# A nanobody interface on the acyl carrier protein of Xanthocytophaga

The surface covered by the starting nanobody took in the N terminus of the Xanthocytophaga acyl carrier protein, the beginning of its first helix, a nearby loop and part of its C-terminal helix. All structures and effects on binding described here were computational estimates and remain untested by experiment.

Target sequence: MSQILQQLREILKEHFLIQSSVVQPSKTFESDLGMSSLEFTELVVYLEDTYNIQLSDMDLSRVRNVRDLIWCVEQTVK

Starting nanobody: QVQLVESGGGLVQAGASLRLSCAASGSLTDSGYGYVGWYRQAPGKQRELVAAIFLEDGAANYADSVKGRFTISRDRAKNMVYLQMNSLKPEDTAVYYCNFEAFYGDDEEESWGQGTQVTVSS

A model of the two together, with the target as the first chain:
């Protein structure tokens, strides 16, 4: 799971201008990181491309914070 | 380097409970990103992550197959992580491993225990 966090931080920094230091497992994408639903959808596409996976709408509906997304990716990639 | 030792496995009947323990021989970090995970591997299957506890805030995640039956917890004073397994099923039969991962800037730390066998008979 630590490699997924590192990759997530790189995507957020490069494409969303969010510094890696504020990206912690407990932080929410909307309230803490200030991401819109459109920006979150774009982030998911980057992760799906990076890991060559598809994240279901049901799984994504459960994602609120950074650790939820990392967990979702980990469970899908295996 | 942190060393991990699992204990508490055994042979039980379906419906029983077991508590697995993971003893750490060094300090588990609370800084940055760190977690202790319980993985399991049945014969001929891939190892799967079933539960994790995040050391920063104690939050826990569970695989759907164990949600509601398994509880991961930490005793910080004893440097222990537990997996309480209730309502055990034959499908839970596996070797259970505890795993520690931490992220330190550009470096990563990863440790695995040697595993403990859990066998659930019907």
């Amino acid at each position: 799971m630590s490699q997924i966090l590192q990759q997530l931080r790189e995507i957020l920094k490069e494409h969303f201008l969010i510094q890696s230091s504020v990206v912690q497992p407990s932080k929410t994408f909307e309230s803490d990181l200030g991401m819109s639903s459109l920006e979150f959808t774009e982030l998911v596409v980057y992760l799906e491309d990076t890991y060559n996976i598809q994240l279901s709408d049901m799984d994504l509906s459960r994602v609120r914070n950074v650790r939820d997304l990392i967990w979702c990716v980990e469970q899908t990639v295996k | 380097q942190v060393q991990l030792v699992e204990s508490g496995g055994g042979l039980v009947q379906a419906g029983a409970s077991l508590r697995l323990s993971c003893a750490a021989s060094g300090s588990l970090t609370d800084s940055g990103y760190g977690y202790v995970g319980w993985y399991r591997q049945a014969p001929g299957k891939q190892r799967e992550l079933v539960a994790a506890i995040f050391l920063e805030d104690g939050a826990a995640n569970y695989a759907d197959s164990v949600k509601g039956r398994f509880t991961i917890s930490r005793d910080r004073a004893k440097n222990m992580v537990y997996l309480q397994m209730n309502s055990l099923k034959p499908e839970d039969t596996a070797v259970y491993y505890c795993n520690f991962e931490a992220f330190y800037g550009d470096d990563e730390e990863e440790s695995w225990g040697q595993g403990t066998q859990v066998t659930v008979s019907s």

Residues were numbered sequentially along each chain, without an antibody numbering scheme. Initially, the nanobody's Y35 (CDR1) lay against target M1, while F54 and D57 (CDR2) both met target R67. In CDR3, E101 and F103 engaged the target's N-terminal residues, and framework L49 and CDR2 N61 rested on target W71. Each candidate carried substitutions in the best nanobody found so far, termed the parent sequence, and was compared with it.

## CDR2 and the aromatic contacts around the N terminus

The first candidate combined E to S at position 56 with D to S at position 57, both in CDR2, and its predicted engagement of the target waned. E56 had only grazed target Q24, P25 and S26, whereas D57 had formed a salt bridge with target R67. Serine cannot supply that charge, although the cost could not be divided between the substitutions. No reliable pose emerged.

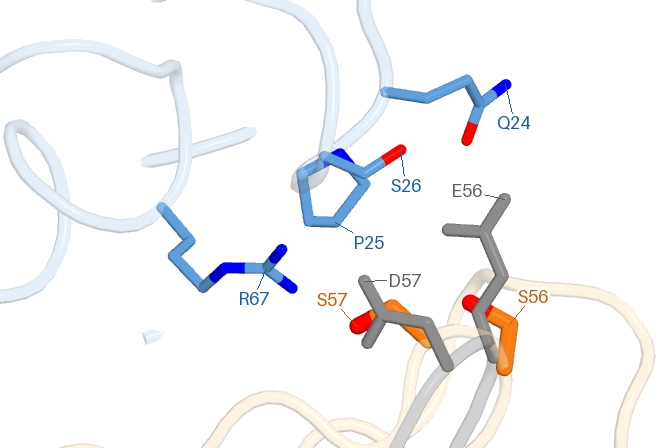
E to S at position 56 and D to S at position 57, overlaid on the parent pose near target Q24, P25, S26 and R67, with old side chains gray, new ones orange and target residues blue. Dashes in these pictures mark polar contacts in a single prediction; the text goes by what most predictions agree on, which may be fewer bonds.

A candidate with F to L at position 54 and A to I at position 59, also in CDR2, was predicted to associate about as readily as the parent, which was retained. F54 had packed against target M1, P25 and R67, while L54 lay on P25 and S26. I59 took over the alanine's contact with target R67, and the nanobody's E101 lost its hydrogen bond to target S2. Different hydrophobic shapes thus seemed tolerable here.

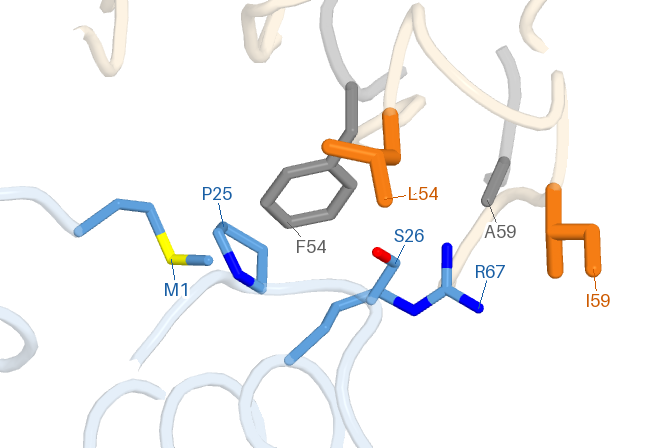
F to L at position 54 and A to I at position 59, with target M1, P25, S26 and R67.

With Y to K at position 35 in CDR1 and F to L at position 103 in CDR3, modeled binding came out weaker. The tyrosine had rested on target M1 and the phenylalanine on target S2 and Q6. The variant could not be placed with confidence, and either the missing rings or the added charge might have been responsible.

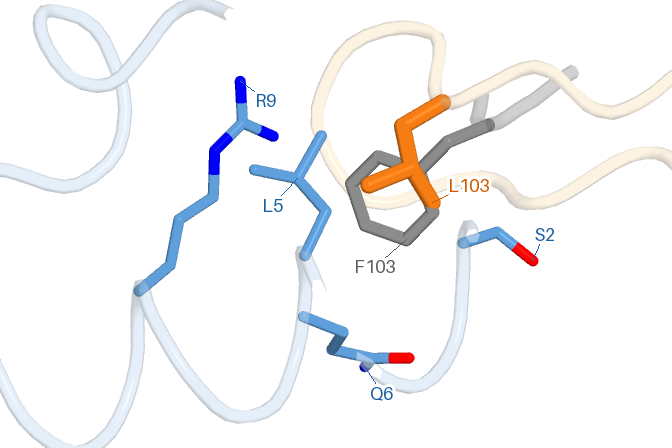
F to L at position 103, with target S2, L5, Q6 and R9.

F to R at position 54, together with A to S at position 59, rendered the nanobody a less potent binder in the prediction. Both original CDR2 residues had packed on target R67. An arginine beside it could be repelled, and both replacements were more polar, but without a dependable pose these explanations remained inferences.

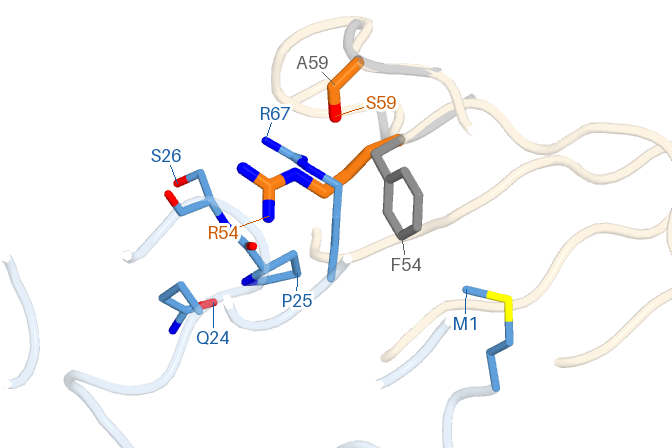
F to R at position 54 and A to S at position 59, overlaid on the parent pose near target M1, P25 and R67.

With E to A at position 56 alone in place, predicted binding was weaker than for the parent, and the pose became uncertain. The glutamate's slight contact with the target's Q24 to S26 loop did not explain this sensitivity.

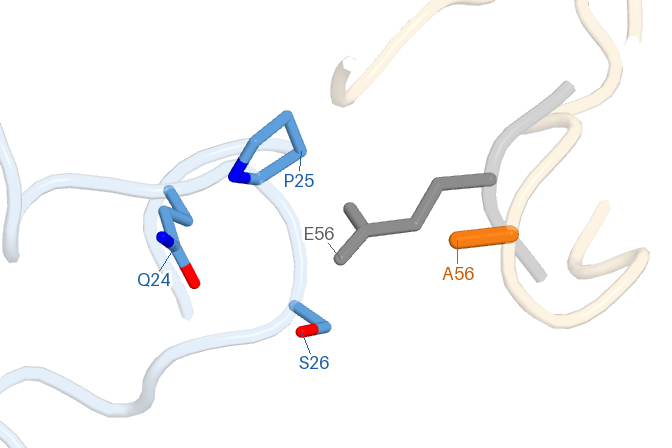
E to A at position 56, with target Q24, P25 and S26.

The predicted effect of D to H at position 57 was, in a word, worse. Histidine is mostly uncharged at neutral pH and could not replace the aspartate's salt bridge to target R67. Although the variant had no trustworthy pose, this isolated substitution suggested that the charge pairing mattered.

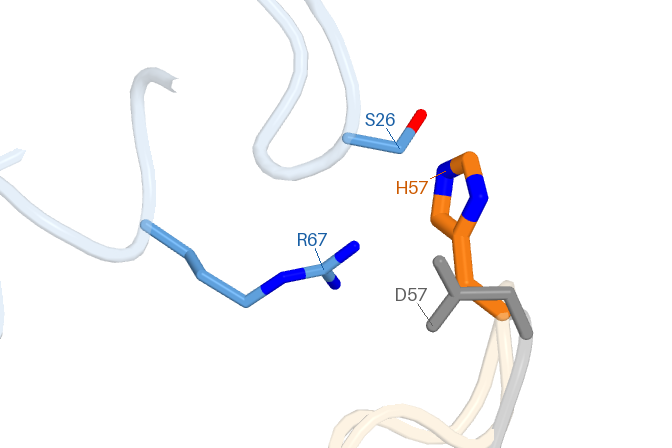
D to H at position 57, overlaid on the parent pose near target S26 and R67.

Computed engagement also waned for the candidate carrying G to H at position 32 in CDR1 and F to Q at position 54 in CDR2. G32 had just brushed target Q24, while F54 had covered target M1, P25 and R67. No convincing complex was obtained. Lost hydrophobic packing was one plausible cause, and added bulk in place of a flexible glycine was another.

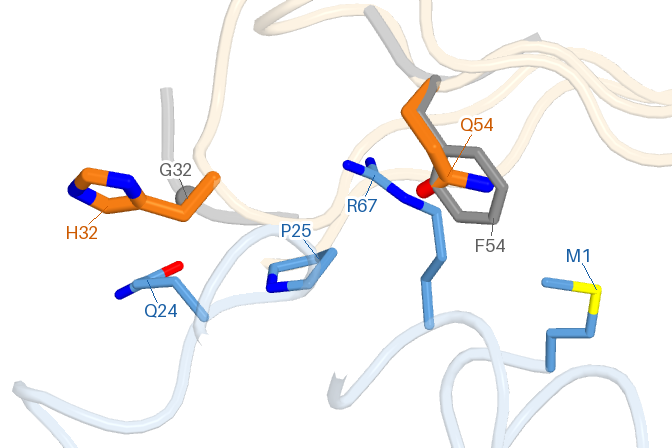
G to H at position 32 and F to Q at position 54, overlaid on the parent pose near target M1, Q24, P25 and R67.

## The loop margins and the base of CDR3

A candidate bearing Y to F at position 33 in CDR1 and A to S at position 102 in CDR3 was predicted to associate far more readily, and it became the parent sequence. Neither original residue had touched the target consistently, and F33 and S102 only skimmed target Q24 and S2, respectively. However, the nanobody's F103 gained packing on target P25 and I70, even as framework D64 approached the like charge of target D59. The benefit was probably indirect, through better seating of the loops, and could not be assigned to either substitution.

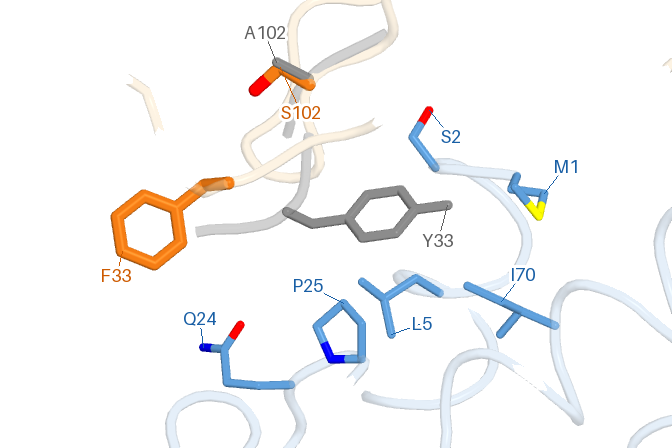
Y to F at position 33 and A to S at position 102, with target S2, Q24, P25 and I70.

With G to D at position 58 and A to G at position 59, both in CDR2, modeled binding came out stronger, and the pair was carried forward. Position 58 had no steady contact before or after, and G59 kept only a trace of the alanine's packing on target R67. The nanobody's F54 gained contact with target P25, while L49 left target M1. Moving the glycine may have let the loop settle differently, but the contacts offered no clear explanation.

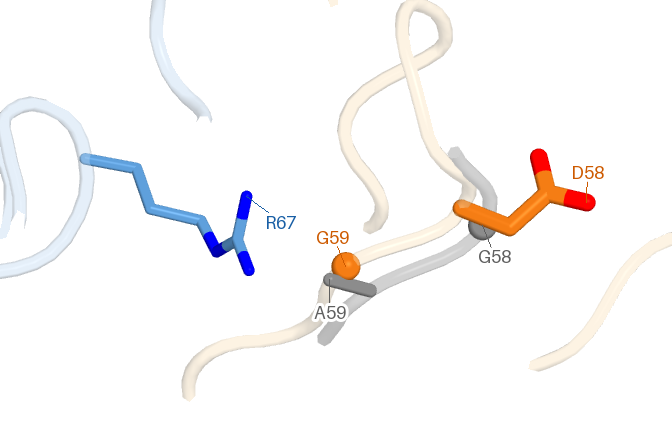
G to D at position 58 and A to G at position 59, with target R67.

E to D at position 101 in CDR3 made the nanobody a far less potent binder by prediction. E101 had packed on target S2 and hydrogen-bonded to its side chain and to the backbone of M1 and S2. Aspartate, shorter by a methylene group, lost these interactions and lay near the negatively charged target E74. Hydrogen bonds from the nanobody's Y35 to target M1 and from Y62 to target W71 also disappeared. Reach, and not charge alone, appeared to matter.

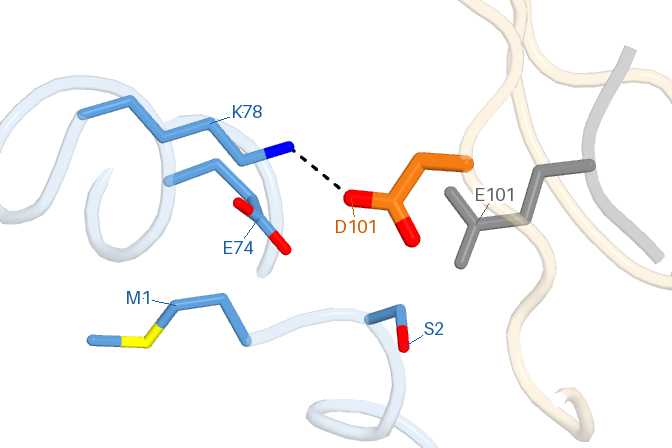
E to D at position 101, with target M1, S2, E74 and K78.

## CDR3 against the first helix

With F to L at position 103 in place, this time on its own, predicted binding was stronger, and the candidate became the parent. The phenylalanine had lain on target S2, L5 and P25. In a shifted pose, leucine packed on target I4 and I70 and formed backbone-to-backbone hydrogen bonds with L5 and Q6. The nanobody's Y35 and F54 left target M1, Y35 hydrogen-bonded to target E74, and F33 reached target L5 and R9.

The smaller, branched side chain presumably fitted between the isoleucines and allowed the backbones to meet. Its earlier decline, in the pairing with K35, may therefore have reflected the lysine or the different parent.

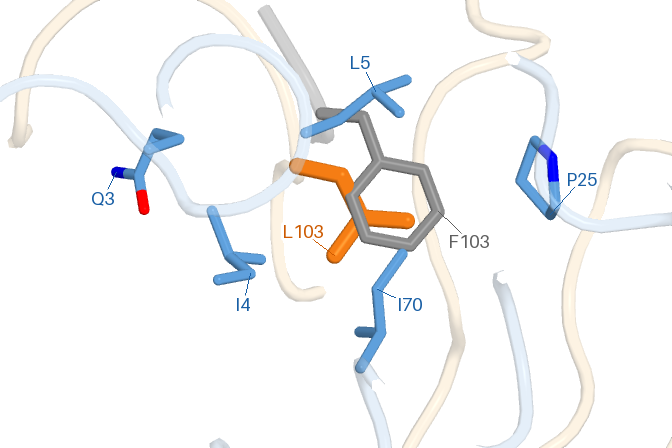
F to L at position 103, with the previous nanobody overlaid on the new pose near target I4, L5, P25 and I70.

Y to F at position 35, combined with L to F at position 103, was in a word worse, and by a large predicted margin. Lacking a hydroxyl, F35 could not hydrogen-bond to target E74 and lay on M1 instead. F103 returned to target S2, L5 and P25, giving up the leucine's packing and backbone bonds, while F33 left target L5. Much of the earlier arrangement had reappeared, with both substitutions possibly contributing.

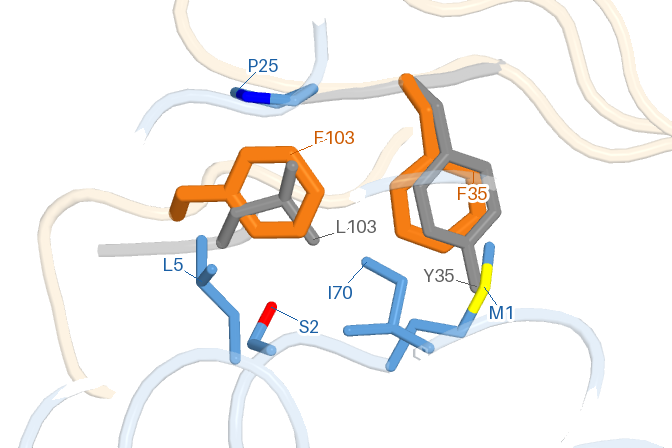
Y to F at position 35 and L to F at position 103, with the parent overlaid on the new pose near target M1, S2, L5, P25 and I70.

Predicted engagement waned for the variant with A to E at position 60 in CDR2 and G to Q at position 105 in CDR3. Position 60 remained marginal to target R67. G105 had hydrogen-bonded through its backbone to target Q3 and Q6, whereas Q105 merely grazed target R9, S20 and S21. The pose shifted, returning the nanobody's Y35 from target E74 to M1 and lifting F33 off L5 and R9. The close backbone approach may have required glycine, although that substitution was not isolated.

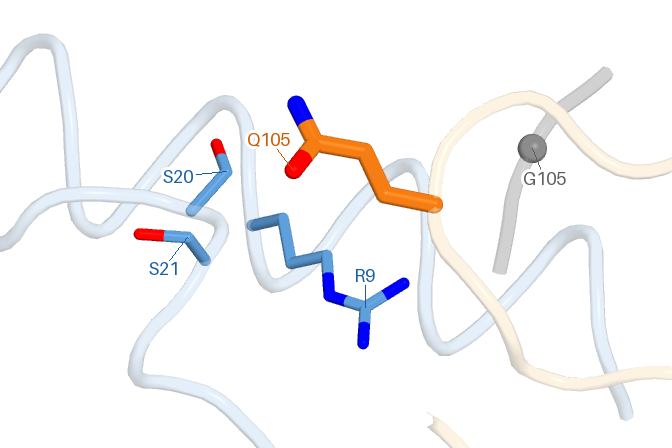
G to Q at position 105, with the parent overlaid on the new pose near target R9, S20 and S21.

A candidate with E to Y at position 56 and L to H at position 103 was expected to associate far less readily, and it yielded no reliable pose. In the parent, E56 now packed on target P25 and S26 and hydrogen-bonded to the serine's side chain and backbone. Tyrosine would struggle to reproduce that geometry, and polar histidine seemed ill suited to the leucine's place against target I4 and I70.

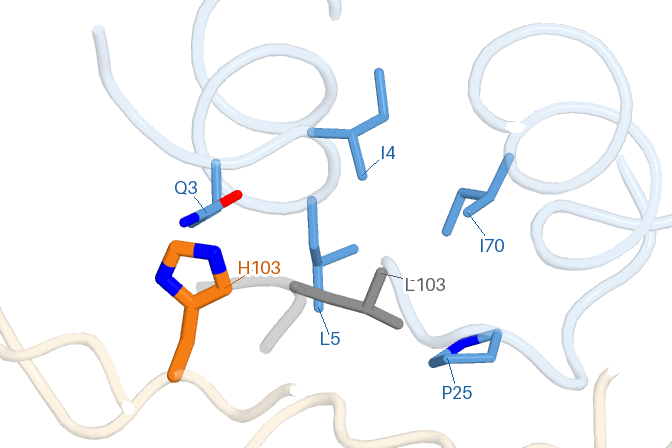
L to H at position 103, overlaid on the parent pose near target I4, L5 and I70.

With L to Y at position 103 and E to S at position 108, both in CDR3, computed binding came out far weaker. Like phenylalanine, Y103 lay on target S2, L5 and P25 in place of I4 and I70. The pose shifted, and the nanobody's Y35 lost target E74 while F33 lost L5 and R9. S108 exchanged the glutamate's faint contact with target Q3 for a hydrogen bond to S2, which evidently did not compensate.

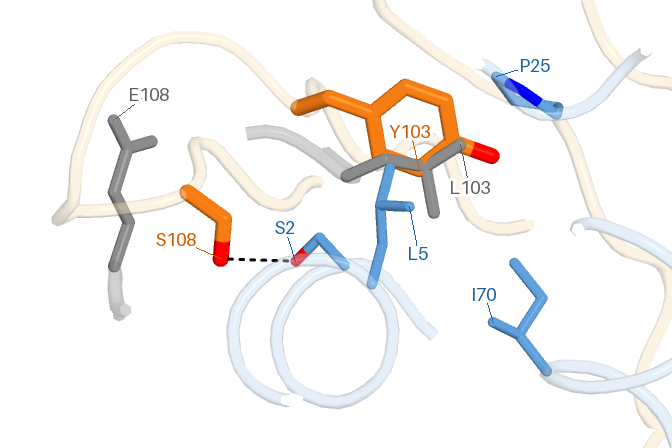
L to Y at position 103 and E to S at position 108, with the parent overlaid on the new pose near target S2, L5, P25 and I70.

## The CDR2 edge near S26 and R67 of the target

G to N at position 59 in CDR2, with S to L at position 102 in CDR3, left the nanobody far less potent in the prediction. N59 packed on target R67, which glycine had scarcely reached, and position 102 stayed peripheral to target Q3. The nanobody's Y39 and N99 gained contacts with target K78, but D57 lost its packing on target S26 and G105 its backbone bond to Q3. The larger residues may have displaced their loops.

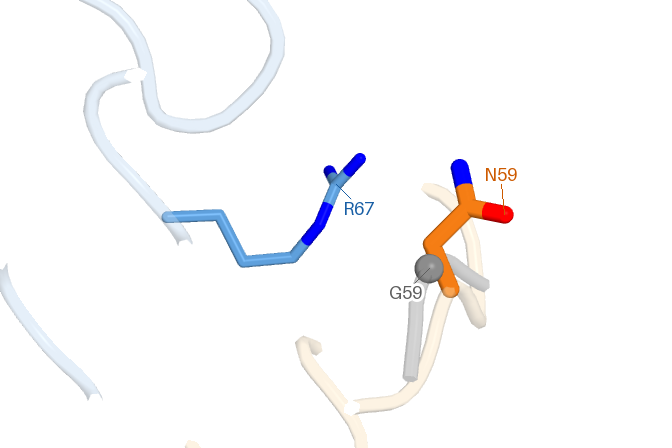
G to N at position 59, with target R67.

With E to F at position 56 in place, predicted binding was far weaker. The ring packed on target Q24 and P25 but could not replace the glutamate's hydrogen bonds to S26. The nanobody's D57 also left target S26, and D107 in CDR3 lost its hydrogen bonds to target M1 and Q3. Hydrophobic contact seemed a poor exchange for polar anchoring at this loop.

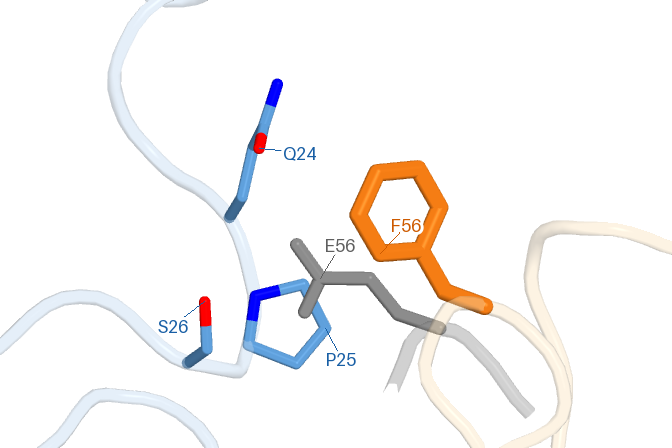
E to F at position 56, with target Q24, P25 and S26.

## The interface as a whole

The best design carried Y to F at position 33, G to D at position 58, A to G at position 59, A to S at position 102 and F to L at position 103. It was predicted to bind far better than the starting nanobody, with a confidently modeled interface.

Final nanobody: QVQLVESGGGLVQAGASLRLSCAASGSLTDSGFGYVGWYRQAPGKQRELVAAIFLEDDGANYADSVKGRFTISRDRAKNMVYLQMNSLKPEDTAVYYCNFESLYGDDEEESWGQGTQVTVSS

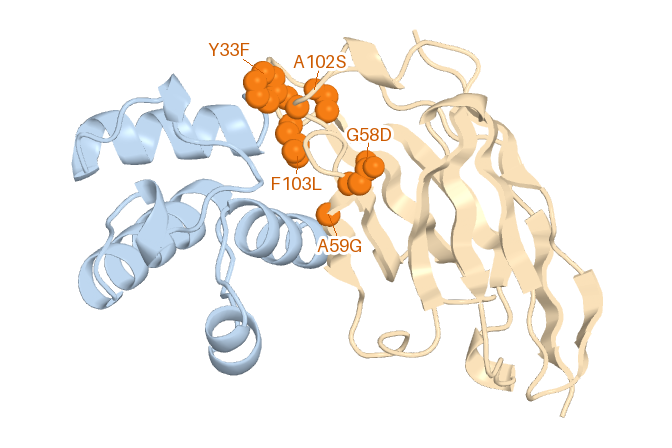
The final complex, with the target pale blue, the nanobody pale orange and side chains differing from the start as orange spheres.

The predictions favored a branched aliphatic side chain at nanobody position 103, against target I4 and I70, with G105 and D107 bonding through their backbones to the target's N-terminal stretch. Nanobody F33 and Y104 covered target L5 and R9. Along the target's C-terminal helix, the favored design placed the hydroxyl of Y35 at E74, the hydrophobic F54 on R67 and I70, and L49, A52 and N61 on W71. Acidic residues were preferred in CDR2, with E56 bonding to target S26 and D57 pairing with target R67. E101 was preferred to aspartate, although that comparison preceded the shift in pose, after which E101 itself lay near target E74.

The predictions argued most directly against alanine or phenylalanine at position 56, histidine at 57, aspartate at 101 and, in the improved background, phenylalanine at 103. Evidence from paired substitutions also discouraged other rings at 103, polar residues at 54, replacement of Y35, a side chain at 105, and enlarging positions 59 and 102 together.